How does a small protein grip a surface made mostly of beta strands? Such a site offers backbone groups that need hydrogen-bond partners, greasy side chains that favor being covered, and charges that are costly to take out of water. Our target, a CopC domain-containing protein from a Thermoleophilia bacterium, presents all of these to a 66-residue minibinder. Every structure and binding effect here is inferred by computation, and none has been observed experimentally.

Target: MRTRIGVMAAGAALAALPSSGWSATRVHITHLRVIASDTRRPAKAPLDRRRAYSYMVRYRISGPGALRVRRRALVRTLAGTVMARIVPPVEHDEAGSYFASARIPIGRHDPRGIYVLRYVIQVHDRAGHTHRAVRAIRLRFR

Starting binder: MIFYIKEEDFELLNAFLSESKKFHRFKIDKDGRLEVSAEELKKLSKKKREYFLSKIKGRIVSFEEE

Structure prediction before any mutation:
Amino acid sequence: MRTRIGVMAAGAALAALPSSGWSATRVHITHLRVIASDTRRPAKAPLDRRRAYSYMVRYRISGPGALRVRRRALVRTLAGTVMARIVPPVEHDEAGSYFASARIPIGRHDPRGIYVLRYVIQVHDRAGHTHRAVRAIRLRFR
Amino acid sequence: MIFYIKEEDFELLNAFLSESKKFHRFKIDKDGRLEVSAEELKKLSKKKREYFLSKIKGRIVSFEEE
Repeated sequence: MRTRIGVMAAGAALAALPSSGWSATRVHITHLRVIASDTRRPAKAPLDRRRAYSYMVRYRISGPGALRVRRRALVRTLAGTVMARIVPPVEHDEAGSYFASARIPIGRHDPRGIYVLRYVIQVHDRAGHTHRAVRAIRLRFR
Repeated sequence: MIFYIKEEDFELLNAFLSESKKFHRFKIDKDGRLEVSAEELKKLSKKKREYFLSKIKGRIVSFEEE
């Protein structure tokens, strides 16, 4: 058979299908700060272990459809000891910008010193790919 | 009901959230305003919710009634 465009066109149509799962979906953490209720401003170091603090995170998701979003914060000492694990509920979010907050559960009975809060957002697209954003900040507690 | 709060007032809301043991999440609309549902505000104690609303009364950009 001479290669006819009809059969090759069918093959070309299959080759023309977009490669699913490549990078239309993105997630970015645009802001990560610690907020104190008594100042109504970003918390100033050193933090007081007797006071309440929350992290504030702003993030952006792009990509088609509702996306499954998992978020977590891990608070460790510089030596690597996990002091807190903060795991918000899984969300199903459309593309957009978001603001989220949760209490940091470090209190008066925890050691003084420098901690690192590492925030991770994972977005799972419909093709089964995972997209990830990470941001960290230091927290100095007195 | 959905309240629309300007970006400059996010830190005021967040100050009240710092005492909450709940997770809070809000969508930011195309104009940069925080979309705050009544359901999300119910995670605060009634006293804190009412106080917060009183502090932003003159700053609410818009709201939608249900």

The binder's second strand pairs with the target strand running from S97 to S101, and its first helix lies alongside. Each variant makes a few swaps in the working design, the best so far, and is compared with it.

Q: Binder L34 rests on target F99, while L12 and A15 make no steady contact. What does L12->F/A15->S/L34->D do?

A: It is predicted to diminish binding sharply, and no reliable pose emerges from which to read contacts. Putting a charge where leucine meets an aromatic ring is a plausible cause, though the other swaps may contribute.

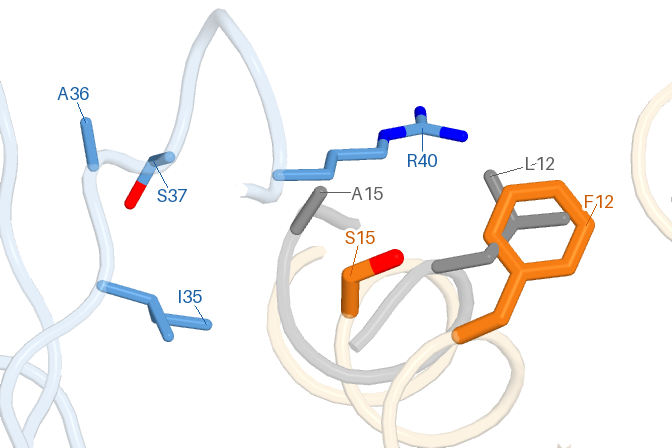
A15->S and L12->F near target I35, A36, S37 and R40, with old side chains gray, new ones orange and target residues blue. Each close-up shows one of several predicted models, with close polar atoms joined by dashes; the description keeps to bonds found in a majority of the models.

Q: Binder F23 covers target I86, V87, P88, P89 and A102, H24 pairs its backbone with target S101, and L34 meets target F99. How does F23->P/H24->F/L34->V fare?

A: Predicted binding diminishes. F24 keeps the backbone bond and adds packing against S101, but P23 reaches only P88 and A102, and V34 loses F99. The lost nonpolar cover may outweigh the gain, although no single swap can be blamed.

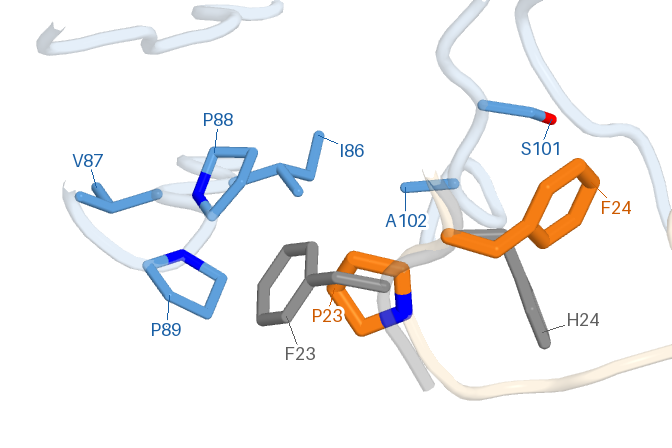
F23->P and H24->F with target I86 to P89, S101 and A102.

Q: In the binder's first helix, F10 has no steady partner and E11 grazes target R40. What about F10->L/E11->D?

A: The pair is predicted to diminish binding. L10 gains contact with target F99, while D11 only brushes target R33 and R40. The contacts do not explain the decline, though aspartate generally suits helices less well than glutamate.

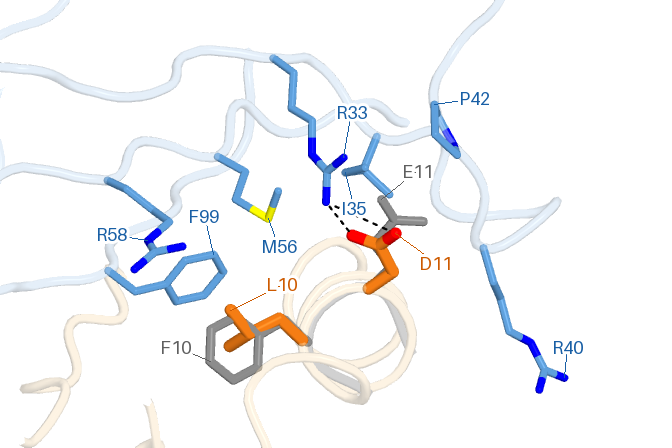
E11->D and F10->L among target R33, I35, R40, M56 and F99.

Q: Binder I28 bonds through its backbone to target S97 and lies against S97, Y98 and F99. E11 skims target R40, and K55 has no lasting contact. What follows from E11->Q/I28->R/K55->M?

A: Binding is expected to diminish. Q11 leans on R40 and M55 stays unengaged. R28 preserves the isoleucine's contacts but brings a positive charge close to target R58, so repulsion is a likely contributor.

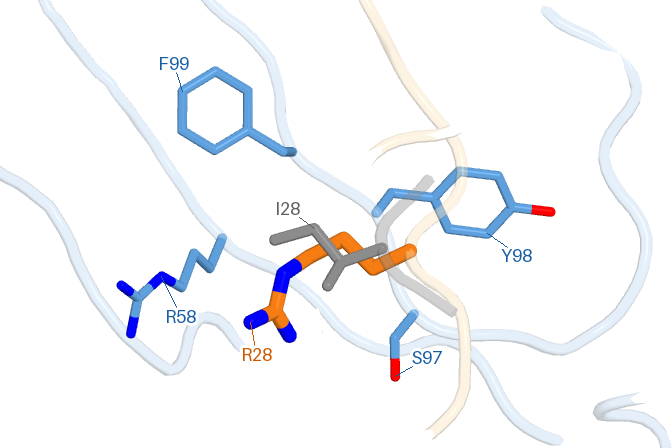
I28->R with target R58 and S97 to F99, the old binder overlaid on the new pose.

Q: Binder E11 and K21 lightly touch target R40 and R103, respectively. Suppose we make E11->R/K21->M?

A: The prediction is for diminished binding. R11 settles against target R40 and P42, M21 has no steady partner, and binder L17 loses its hydrogen bond to the backbone of target S54 or its side chain. Arginine beside arginine may cost more than the packing earns.

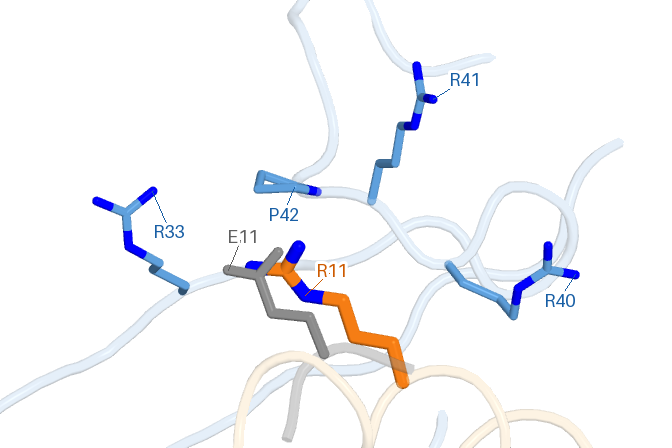
E11->R near target R33, R40, R41 and P42.

Q: Binder L17 has a backbone hydrogen bond involving target S54, and K27 lies on target Y98. What happens with L17->W/K27->D?

A: Predicted binding diminishes steeply, and the complex cannot be placed with confidence. Tryptophan may be too bulky here, or aspartate, short and a poor strand former, may unsettle the pairing strand.

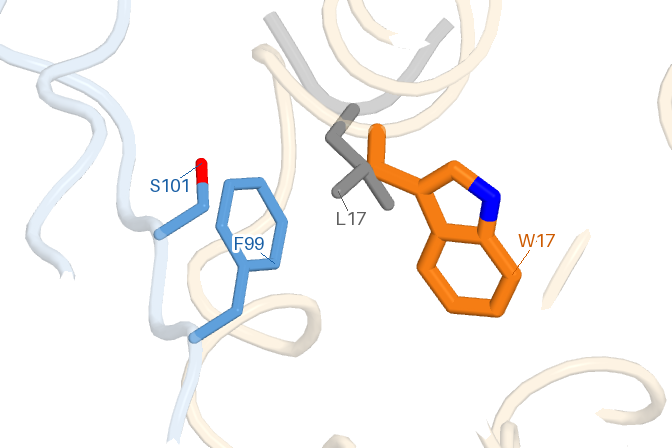
L17->W near target F99 and S101, the variant overlaid on the earlier design's pose.

Q: Binder N14 holds no steady contact, and H24 is backbone-paired with target S101. What comes of N14->V/H24->F?

A: This variant is predicted to boost binding and becomes the working design. V14 nestles among target I35, M56, F99 and S101, while F24 keeps its backbone bond and presses on S101. Valine probably covers a greasy patch that polar asparagine suits poorly. H24->F also appeared in a losing variant, which points toward V14 without isolating it.

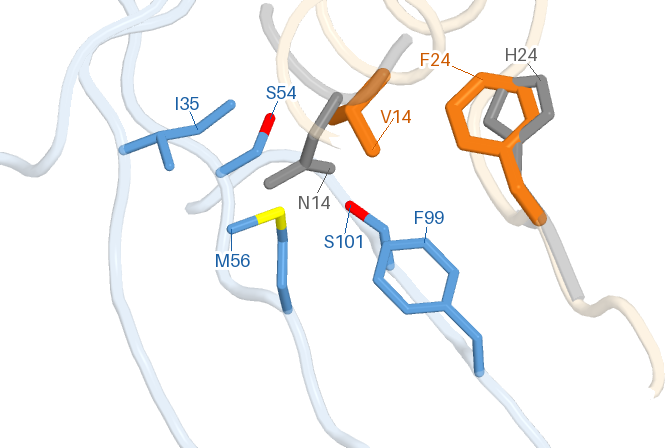
N14->V and H24->F with target I35, S54, M56, F99 and S101.

Q: In this new working design, binder L12 touches target R40, S18 has a backbone hydrogen bond with target R103, and K55 has no steady partner. What does L12->E/S18->G/K55->E bring?

A: It brings a predicted boost, and all three swaps are carried forward. E12 still lies against R40 and now forms a salt bridge with it. G18 just brushes target S54 and R103, and E55 makes no steady contact. The charge pair is the clearest candidate explanation, though removing positive charge may also suit this arginine-rich target.

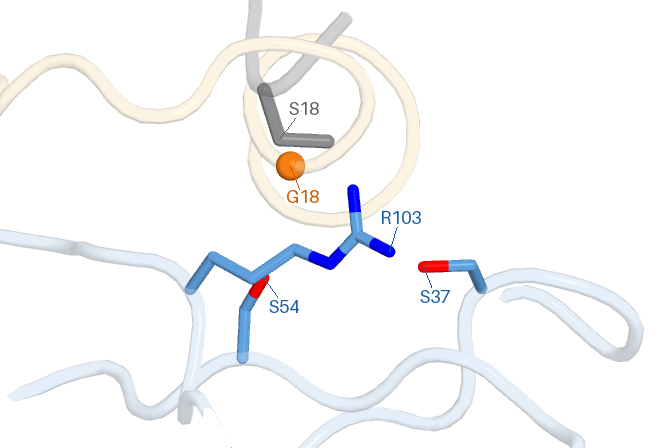
S18->G beside target S37, S54 and R103.

Q: Binder F23 spans target I86 to P89 and A102. R25 forms salt bridges with target E91 and D93 and touches R71, Y98 and A100, while I28 contacts target R58 and S97 to F99. What about F23->P/R25->K/I28->V?

A: Predicted binding is essentially unchanged, so the working design stays. P23 touches only P88, K25 keeps the salt bridges, and V28 lets go of R58 and F99. The contacts do not explain why so much packing can go. Evidently the ring at 23 is dispensable in some combinations.

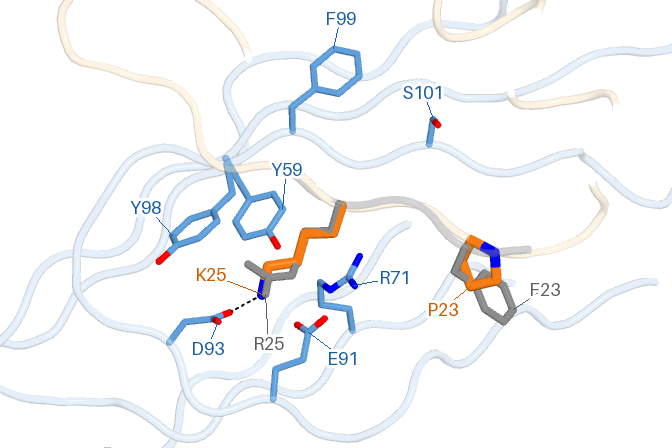
R25->K and F23->P, with target R71, E91, D93, Y98 and S101 among the residues drawn.

Q: Binder F26 pairs its backbone with target F99, between R25 at the target's acidic pair and I28 at target S97. How does R25->K/F26->Y/I28->V compare?

A: It is predicted to diminish binding greatly, although the backbone bonds and salt bridges survive. The other two swaps were just tolerated alongside P23, so suspicion falls on Y26. Its hydroxyl may be poorly accommodated, but the contacts show no clear cause.

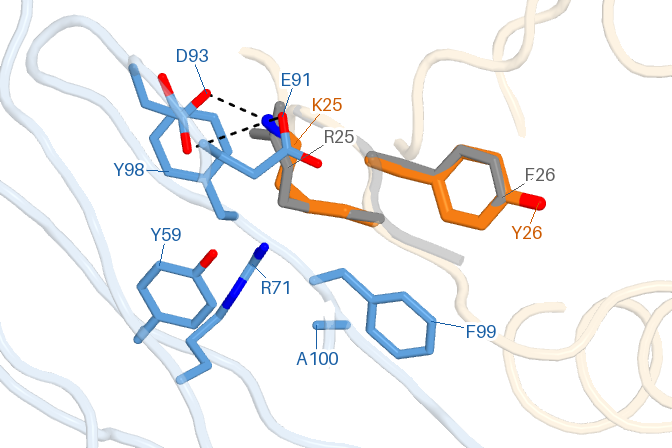
R25->K and F26->Y near target R71, E91, D93 and Y98 to A100.

Q: Binder F24 and I28 pair with target S101 and S97, and I28 also touches target R58, Y98 and F99. What if we make F24->L/I28->V?

A: Modelled binding diminishes. The backbone pairing holds and L24 touches S101, but V28 loses R58, binder F23 loses target I86, and binder E11 loses target P42. Perhaps the ring at 24 helps seat its neighbors.

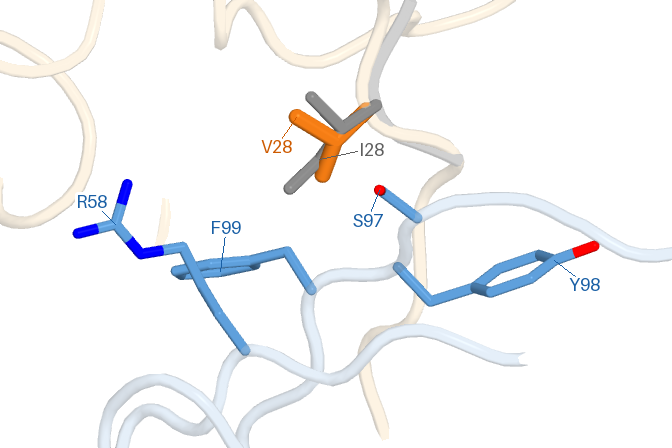
I28->V with target R58, S97, Y98 and F99.

Q: Binder E7 forms a salt bridge with target R58, as R25 does with target E91 and D93. What is the effect of E7->W/R25->K?

A: The swaps are expected to diminish binding. K25 retains its acidic partners, but W7 finds no steady contact. Losing the charge pair with R58 is a likely cost, and a new one between binder D9 and target R41 apparently fails to compensate.

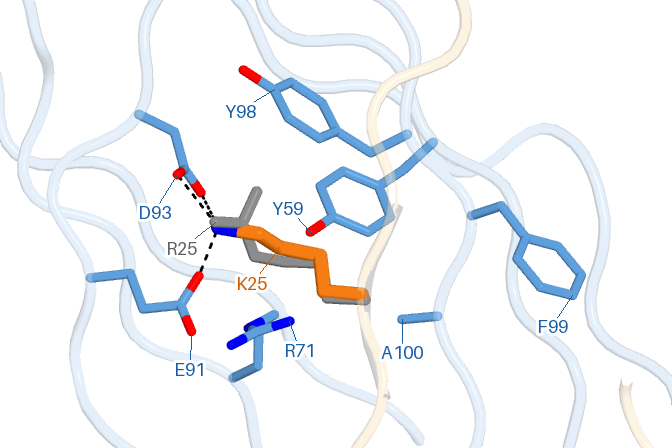
R25->K among target Y59, R71, E91, D93 and Y98 to A100.

Q: Binder E11 now lies against target I35, P42 and M56, and I28 against target R58 and S97 to F99. Where does E11->P/I28->V leave us?

A: With a predicted boost in binding and a new working design. P11 touches I35, V28 keeps its backbone bond and its packing on S97 and Y98, and binder F10 gains target M56. Earlier variants containing V28 never improved, which hints at proline's role. It removes a charge from nonpolar surroundings and may adjust how the helix sits. Aspartate, glutamine and arginine here all appeared in losing variants.

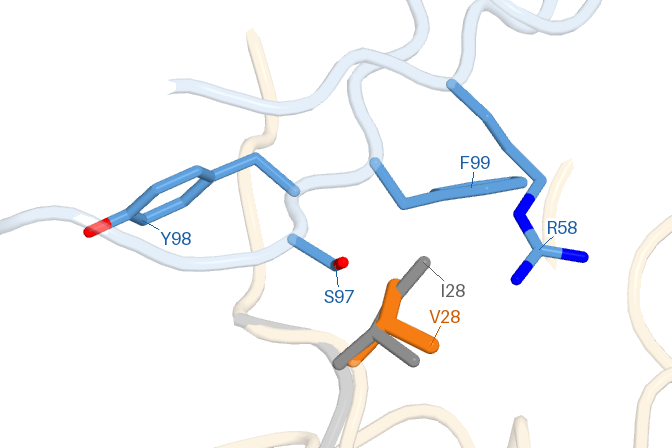
I28->V alongside target R58 and S97 to F99.

Q: Binder F10 covers target M56 and F99, V14 sits among target I35, M56, F99 and S101, and F23 spans target I86 to P89 and A102. What about F10->W/V14->Q/F23->T?

A: Binding is predicted to diminish. W10 trades M56 for target R58, and T23 keeps only P88 and A102. Q14 hydrogen-bonds to target S54 but gives up F99 and S101. As with the original asparagine, an amide seems a poor match for this greasy patch, though the other swaps share suspicion.

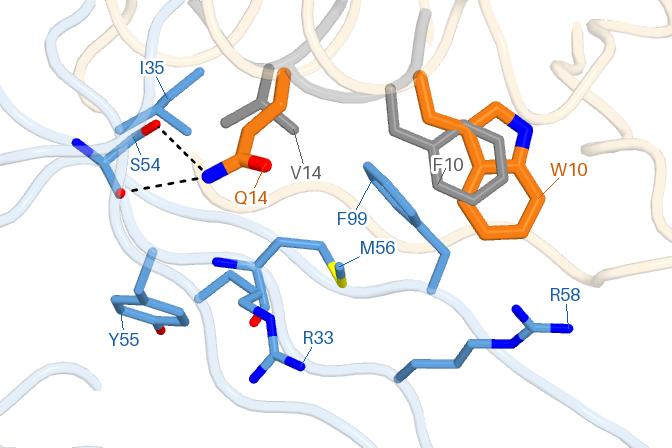
V14->Q and F10->W with target I35, S54, M56, R58 and F99.

Q: Binder E12 is salt-bridged to target R40, K21 rests against the like-charged target R103, and V28 touches target S97 and Y98. What does E12->K/K21->E/V28->M do?

A: It diminishes predicted binding. M28 reaches target R58 and F99, but K12 merely grazes R40, and E21 forms no steady pair with R103. The broken salt bridge is a likely cost, consistent with the earlier gain when E12 arrived.

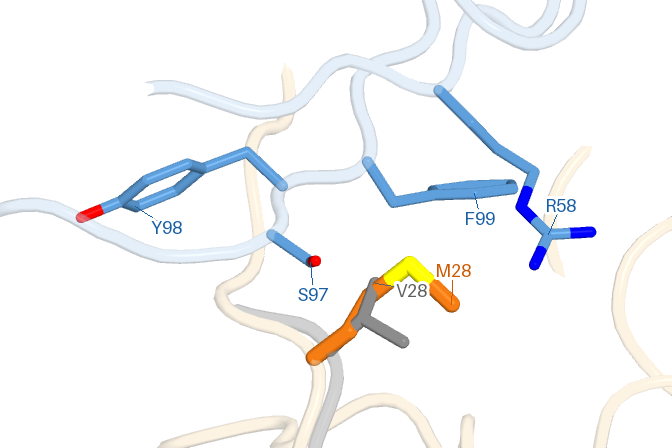
V28->M with target R58, S97, Y98 and F99.

Q: Binder R25 bridges to target E91 and D93 and touches R71 and A100, while S62 has no steady contact. How does R25->K/S62->E fare?

A: Diminished binding is the prediction. K25 keeps the salt bridges and exchanges R71 for target Y98, and E62 remains unengaged. Arginine's broad, flat tip may fit better than lysine's, or E62 may affect the binder's fold.

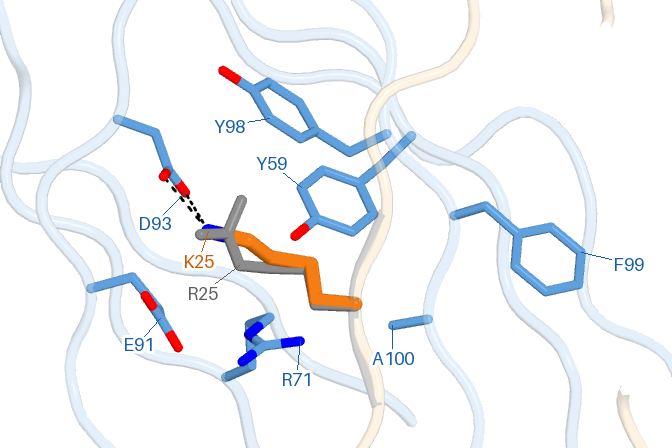
R25->K near target R71, E91, D93, Y98 and A100.

Q: Binder R25 has those same partners, and K43, in the second helix, holds no steady target contact. What happens with R25->K/K43->S?

A: Binding is predicted to diminish by a large margin. K25 makes the same contacts as in the previous variant and S43 makes no steady ones, so the contacts cannot account for the size of the drop. Serine might weaken its helix.

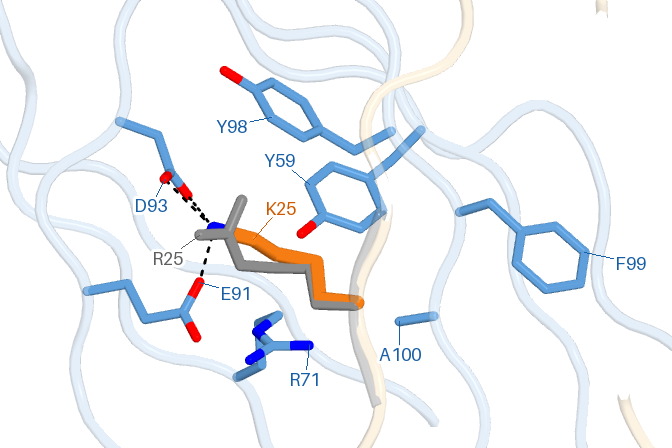
R25->K with target Y59, R71, E91, D93, Y98, F99 and A100.

The best design overall carries E11->P/L12->E/N14->V/S18->G/H24->F/I28->V/K55->E. It has a confidently modelled interface and is predicted to bind far better than the start.

Final binder: MIFYIKEEDFPELVAFLGESKKFFRFKVDKDGRLEVSAEELKKLSKKKREYFLSEIKGRIVSFEEE

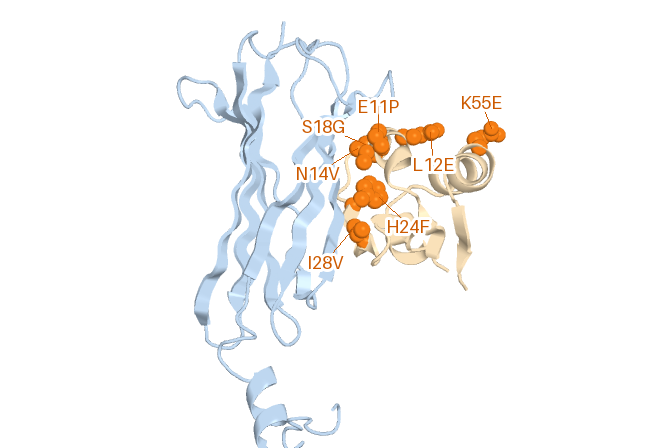
The final complex, with the target pale blue, the binder pale orange and side chains that differ from the start as orange spheres.

What does this target want? The predictions favor a binder strand whose positions 24, 26 and 28 pair with the target's backbone at S101, F99 and S97, with phenylalanine at 24 and 26 and a compact nonpolar residue at 28. They favor nonpolar cover for target I35, M56 and F99, supplied by binder F10, P11, V14 and L34. Binder F23 covers target I86 to P89, though one variant manages without it. They also favor matched charges: glutamates at binder 7 and 12 for target R58 and R40, and arginine at 25 for target E91 and D93, where lysine keeps the salt bridges but never features in an improvement.

The predictions argue against positive charges at binder 11, 12 or 28, near the target's arginines, and against polar side chains at 14 or 34. Tryptophan at 17, tyrosine at 26 and aspartate at 27 also warrant caution. Since every swap came with others, these preferences remain inferences from combinations.